Side-chain substitutions in a minibinder against a bacterial ankyrin repeat domain-containing protein

The target is a bacterial ankyrin repeat domain-containing protein, of which the sequence used here may represent a single domain.

Target sequence: MSWNPFKKKVKSEIAKNSDNFDIVPLKPMNYSAMVILAWAKAIDGDLTLQDWLRDNGYKELYIAIFAIHLKDNARDWLIENGYAHLMAMIHAAESNDNAANWLLFHKFETLYHIARAIDYHDESWVWLRTYSTEDLFILAQSIKKVKDEIEDNHNDPHWIHRDF

The starting design is a helical minibinder of 80 residues: SVDADLRKKLIERLNDMFSRFKAFLARVATTGEEKEQAKEITKLIKSKIEKAIKIPDNITFFTNAVSILDDLIAVKDAVQ

Computed backbone of the complex, before any changes:
Amino acid sequence: MSWNPFKKKVKSEIAKNSDNFDIVPLKPMNYSAMVILAWAKAIDGDLTLQDWLRDNGYKELYIAIFAIHLKDNARDWLIENGYAHLMAMIHAAESNDNAANWLLFHKFETLYHIARAIDYHDESWVWLRTYSTEDLFILAQSIKKVKDEIEDNHNDPHWIHRDF
Amino acid sequence: SVDADLRKKLIERLNDMFSRFKAFLARVATTGEEKEQAKEITKLIKSKIEKAIKIPDNITFFTNAVSILDDLIAVKDAVQ
């Protein structure tokens, strides 16, 4: 059995609230192409698909929409419920280099490239088109559109204030 | 399956939105020319729905279904 003395330091450096990483293990994010496309359209503002995600076992994807829209309670929920890697993707898309490095170090390569593509790195758009799938490319485009809208005018749609 | 359930939900939504769209056009088309245009647009969209629900590939189905839903919204907004 191998022992890694640096694992504890890496967790401490990446997450100031490391108690969430230690207590709540990361949940797998294995979604079909249709679920990914539904999530992309929900991010675009489709309320029917937002409700479908919430009601059909994809609460983390529903809450991620609010986290993308800068809602702190949604961000806290993702970290506390085993989706810190999803939150790291959102932070990396907001130019957080520590989050991007964390994703790559922990082998979340697809999340890393989604985040980097959103954050204006053209090589990650090439990577997504070459080594991933059309649904994930479309997802990255939907998140980028929201990020660009937030940076341009800070308009919040009415549905963004829903409780969850 | 989750994909089958989502596909069924999108088909139900297409049919519901189409019924509402058809009723909307029947209310707003008053001239003979407007009624013929409404009939022609309705026929076109119905044909698109019938073709889309037969698409076996789920990604292609989803993309086409969403495009039709967007068309229905855009036509309604343009008339208002």
């Amino acid at each position: 059995m191998s022992w890694n003395p640096f694992k504890k330091k890496v967790k401490s450096e990446i997450a100031k609230n490391s108690d969430n990483f230690d207590i709540v293990p990361l949940k797998p994010m294995n979604y079909s192409a249709m679920v990914i496309l539904a999530w992309a359209k929900a991010i675009d503002g489709d309320l029917t698909l937002q409700d479908w995600l919430r009601d059909n076992g994809y609460k983390e994807l529903y809450i991620a929409i609010f986290a993308i829209h800068l809602k702190d309670n949604a961000r806290d929920w993702l970290i506390e419920n085993g989706y810190a890697h999803l939150m790291a993707m959102i932070h990396a898309a907001e130019s957080n280099d520590n989050a991007a490095n964390w994703l790559l170090f922990h082998k979340f390569e697809t999340l890393y490239h989604i985040a980097r593509a959103i954050d204006y790195h053209d090589e990650s758009w090439v990577w997504l088109r070459t080594y991933s799938t059309e649904d994930l490319f479309i997802l990255a485009q939907s998140i980028k559109k929201v990020k660009d809208e937030i940076e341009d005018n800070h308009n919040d749609p009415h549905w963004i204030h829903r409780d969850f | 399956s989750v994909d089958a359930d989502l596909r069924k939900k999108l088909i139900e939504r297409l049919n519901d939105m189409f019924s509402r769209f058809k009723a909307f056009l029947a209310r707003v088309a008053t001239t003979g020319e407007e009624k013929e245009q409404a009939k022609e647009i309705t026929k076109l969209i119905k044909s698109k729905i019938e073709k889309a629900i037969k698409i076996p590939d789920n990604i292609t189905f989803f993309t086409n279904a969403v495009s039709i839903l967007d068309d229905l919204i855009a036509v309604k907004d343009a008339v208002q």

The site is largely helical, with a hydrophobic surface that includes target A33, M34, L37, A38, W52 and Y58, alongside the polar S32, K41, D46 and T48. The binder meets it with helix 1 (V2, D3, L6, K9 and R13) and helix 3 (N58, I59, F61, F62 and V66). All structures and effects on binding are computed, not measured. Each mutant is made from, and compared with, the best design so far, termed the baseline.

(1) I59→E, in helix 3, is predicted to be deleterious. The isoleucine rests against target A33 and L37, whereas the glutamate mutant cannot be placed reliably on the target. A charged group probably suits these nonpolar neighbours poorly, and I59 is retained.

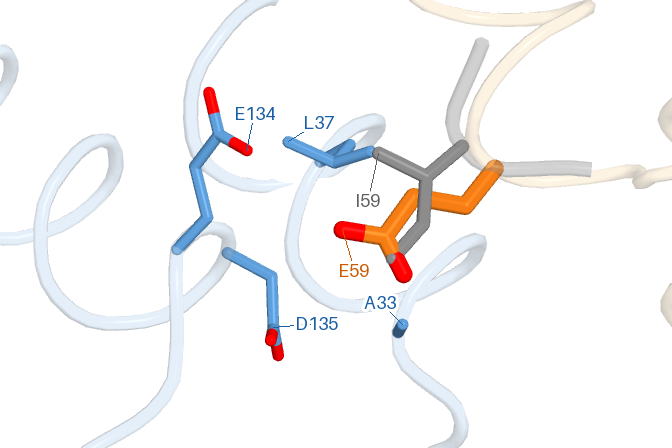
I59→E, with the old side chain in gray, the new one in orange, and target A33, L37, E134 and D135 in blue. Throughout, dashed lines are the polar contacts of just the one model drawn; a bond that most other predictions lack is treated as absent in the text.

(2) With L72→F, also in helix 3, computed binding goes up. Neither side chain makes a persistent contact with the target, so the contacts do not explain the gain. This mutant becomes the baseline.

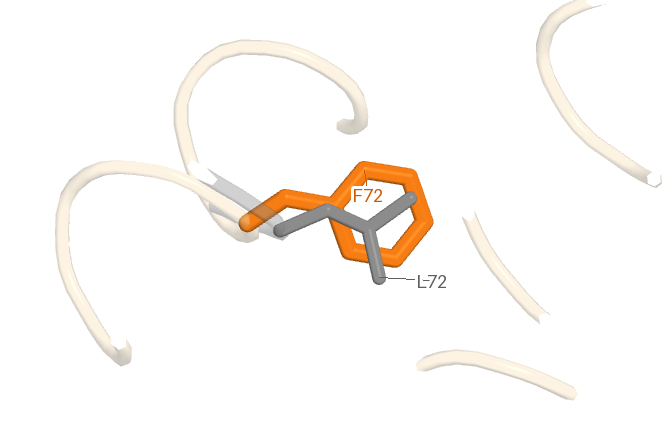
L72→F, with no target residue near enough to be drawn.

(3) R13→T, in helix 1, is expected to reduce affinity sharply. The arginine forms a salt bridge with target D46 and lies against T48; threonine only grazes T48, apparently being too short to reach the carboxylate. A new contact between binder I59 and target M34 does not compensate, and the baseline stands.

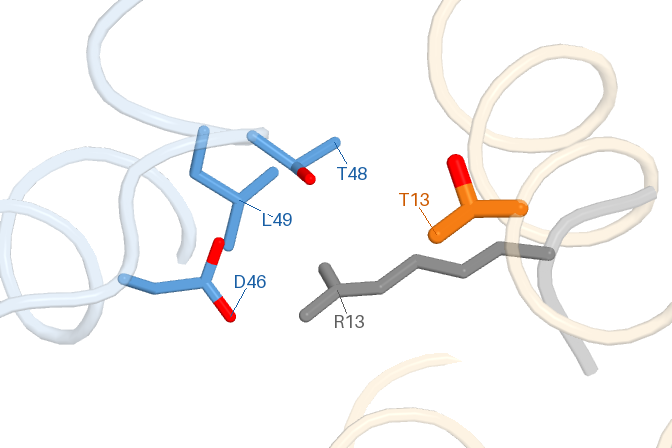
R13→T beside target D46, T48 and L49.

(4) On introducing D70→W into helix 3, the modelled interface deteriorates markedly. The aspartate forms a salt bridge with target K41, and the mutant has no dependable binding mode. Lost charge pairing, the bulk of the indole, or both may be responsible, and D70 is kept.

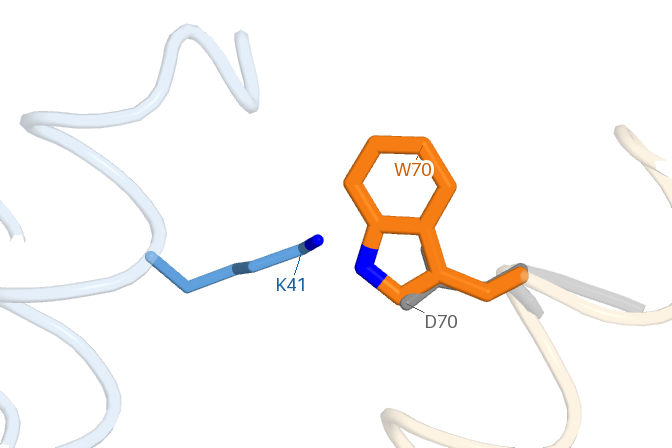
D70→W, superimposed on the baseline pose, with target K41.

(5) R13→H greatly improves predicted binding. In place of the arginine's salt bridge, histidine hydrogen-bonds to target D46 and sits against both D46 and T48. Elsewhere, binder L6 gains contacts with target V35 and A38, and binder I59 with target M34. The compact ring may preserve a polar link to D46 while letting helix 1 settle more closely. The mutation is carried forward with L72→F.

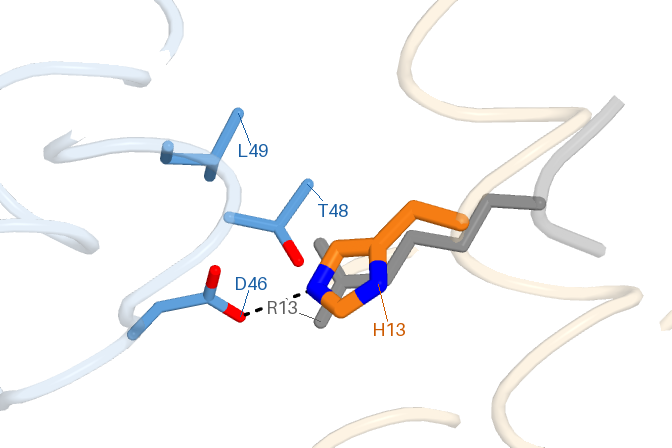
R13→H with target D46, T48 and L49.

(6) For L69→A, in helix 3, computed binding goes down steeply. The leucine lies against target K41, and its truncation leaves the binder's placement uncertain. Lysine has a long aliphatic stem, which leucine can plausibly cover and alanine cannot. The mutation is not kept.

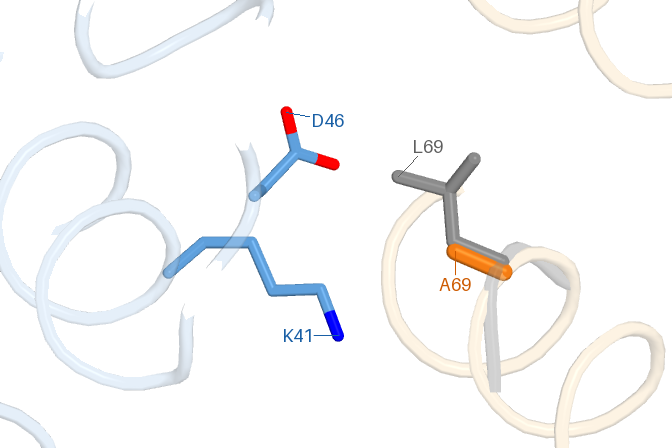
L69→A, superimposed on the baseline pose, with target K41 and D46.

(7) F62→A, in helix 3, is expected to enhance affinity. The phenylalanine contacts target L37 and A38, whereas alanine meets M34. Binder L10 now reaches target L49, although binder V2 loses target W52, binder I59 loses target M34 and L37, and binder D70 approaches the like-charged target D44. These scattered changes suggest that removing the ring lets the binder reseat itself, to net advantage. The baseline now carries R13→H/F62→A/L72→F.

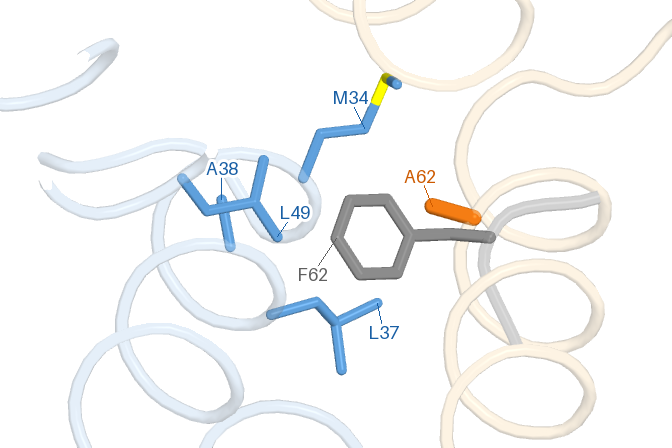
F62→A among target M34, L37, A38 and L49.

(8) The reversion H13→R is predicted to be strongly deleterious. Arginine restores the salt bridge to target D46 and still touches D46 and T48, but lacks the contact that histidine now makes with L49. Fit therefore seems to matter more than a full positive charge, and H13 stays.

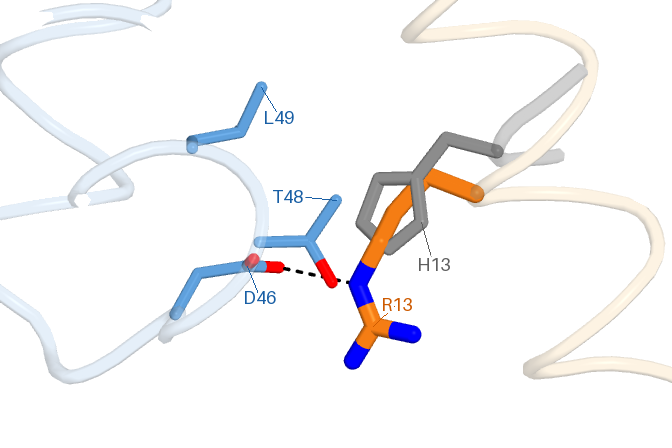
H13→R beside target D46, T48 and L49.

(9) With D3→S, near the start of helix 1, predicted binding is reduced. The aspartate hydrogen-bonds to target S32 and leans on M34; serine loses the bond and only brushes M34. It is probably too short to do either job, so D3 is retained.

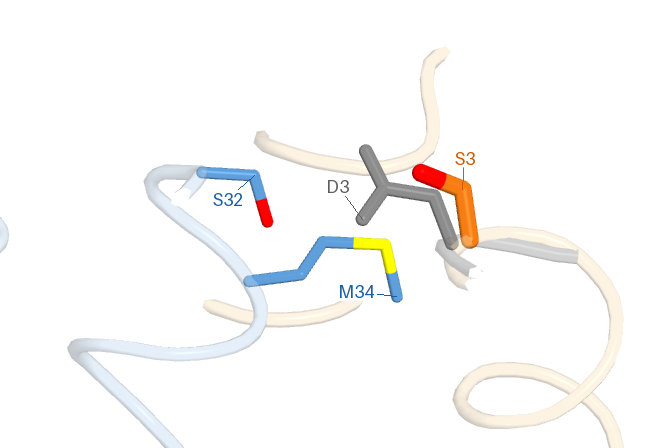
D3→S with target S32 and M34.

(10) L69→Y causes the modelled interface to deteriorate substantially. In this baseline the leucine makes only glancing contact with target K41, D46 and L49, while tyrosine lies more fully against K41. The contacts do not readily explain so large a loss, though the longer, rigid side chain may disturb the binder's seating. Leucine is kept.

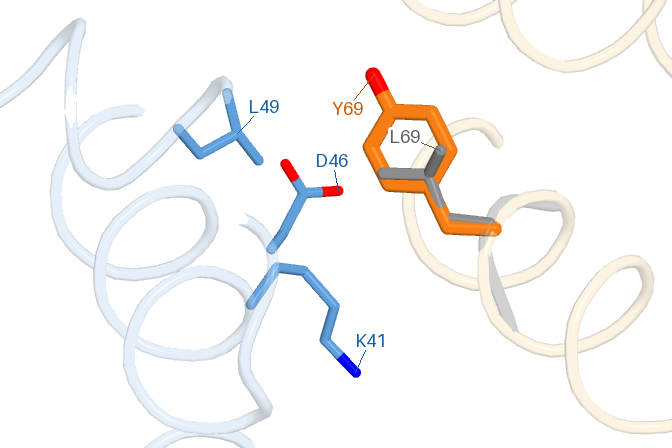
L69→Y near target K41, D46 and L49.

(11) After V2→L, in helix 1, computed binding goes down. Both residues contact target Y58, so the larger side chain gains no new partner, and the cause of the decline is not evident. The baseline keeps valine.

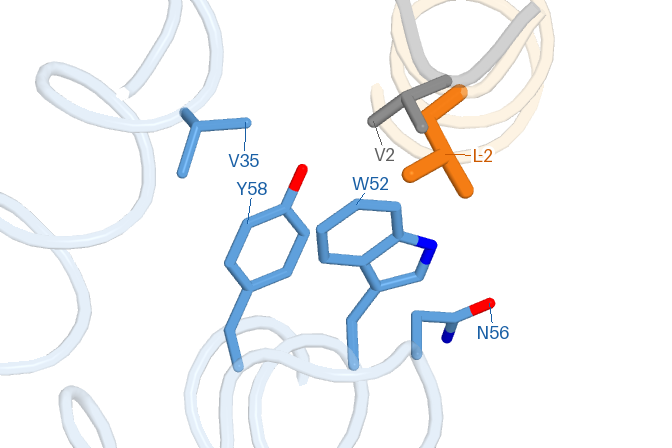
V2→L with target V35, W52, N56 and Y58.

(12) A62→L is expected to reduce affinity considerably. Alanine fits against target M34, but with leucine no well-defined complex emerges. Crowding is a plausible cause, although size cannot be the whole explanation, since the larger phenylalanine trails alanine by less. The branched shape of leucine may be harder to accommodate than a flat ring. A62 is retained.

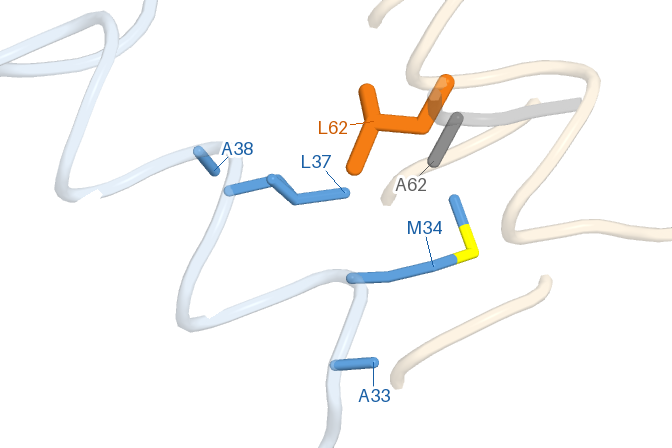
A62→L among target A33, M34, L37 and A38.

(13) With D3→Y, predicted binding is greatly reduced. Tyrosine touches both target S32 and M34 but lacks the aspartate's hydrogen bond to S32. Aromatic contact appears to be a poor substitute for that bond, and the baseline stands.

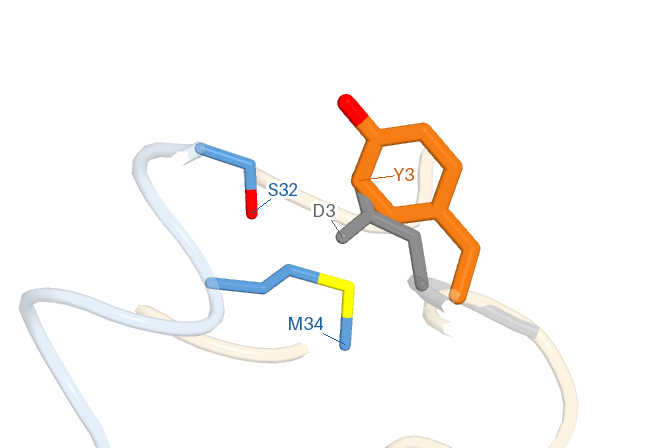
D3→Y beside target S32 and M34.

(14) D3→L is predicted to be highly deleterious. Leucine resembles aspartate in shape and might suit target M34, but its side chain cannot hydrogen-bond to S32, and the mutant finds no reliable position on the target. This points to a need for the carboxylate itself, and the mutation is set aside.

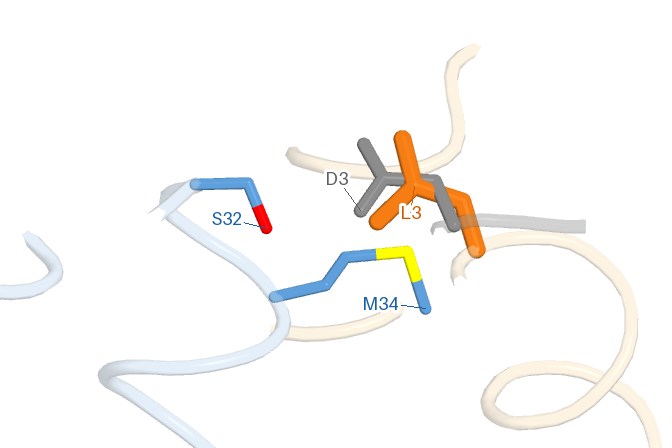
D3→L with target S32 and M34.

(15) For D3→F, computed binding goes down sharply. The aspartate's contacts with target S32 and M34 give way to an uncertain binding mode. As with the other replacements here, loss of the hydrogen bond is a likely contributor, and D3 remains.

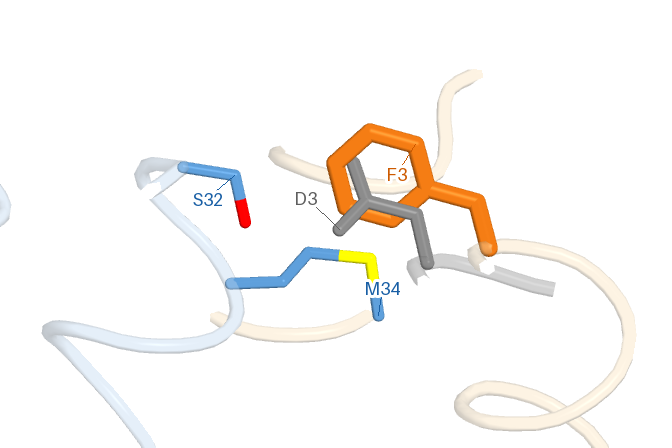
D3→F, superimposed on the baseline pose, with target S32 and M34.

The best design of the series is R13→H/F62→A/L72→F, from mutant 7. Its interface is modelled with confidence, and its predicted binding is greatly improved over that of the starting design.

Final sequence: SVDADLRKKLIEHLNDMFSRFKAFLARVATTGEEKEQAKEITKLIKSKIEKAIKIPDNITFATNAVSILDDFIAVKDAVQ

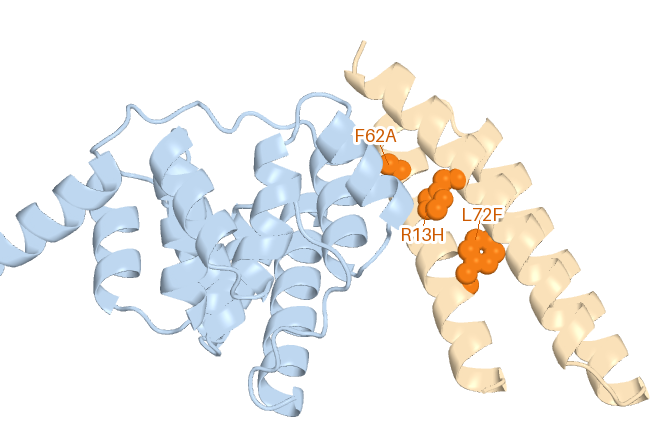
The whole final complex, with the target in pale blue, the binder in pale orange, and the side chains of R13→H/F62→A/L72→F as orange spheres.

Taken together, the predictions favor a binder that covers the hydrophobic surface around target M34 and supplies well-fitted polar partners nearby. These are an aspartate at position 3 for target S32, a histidine at 13 that bonds to target D46 while lying against T48 and L49, and an aspartate at 70 for target K41. Among the nonpolar positions, they favor valine at 2 against target Y58, isoleucine at 59 against target A33, a small alanine at 62 against target M34, and leucine at 69 near target K41. Phenylalanine is preferred to leucine at 72, despite making no lasting contact. Binder L6, K9, L10, N58, F61 and V66 complete the modelled interface, but their preferences are untested. The changes to avoid, on these predictions, are serine or a large hydrophobic residue at 3, threonine or arginine at 13, glutamate at 59, extra bulk at 2 or 62, alanine or tyrosine at 69, and tryptophan in place of the acid at 70.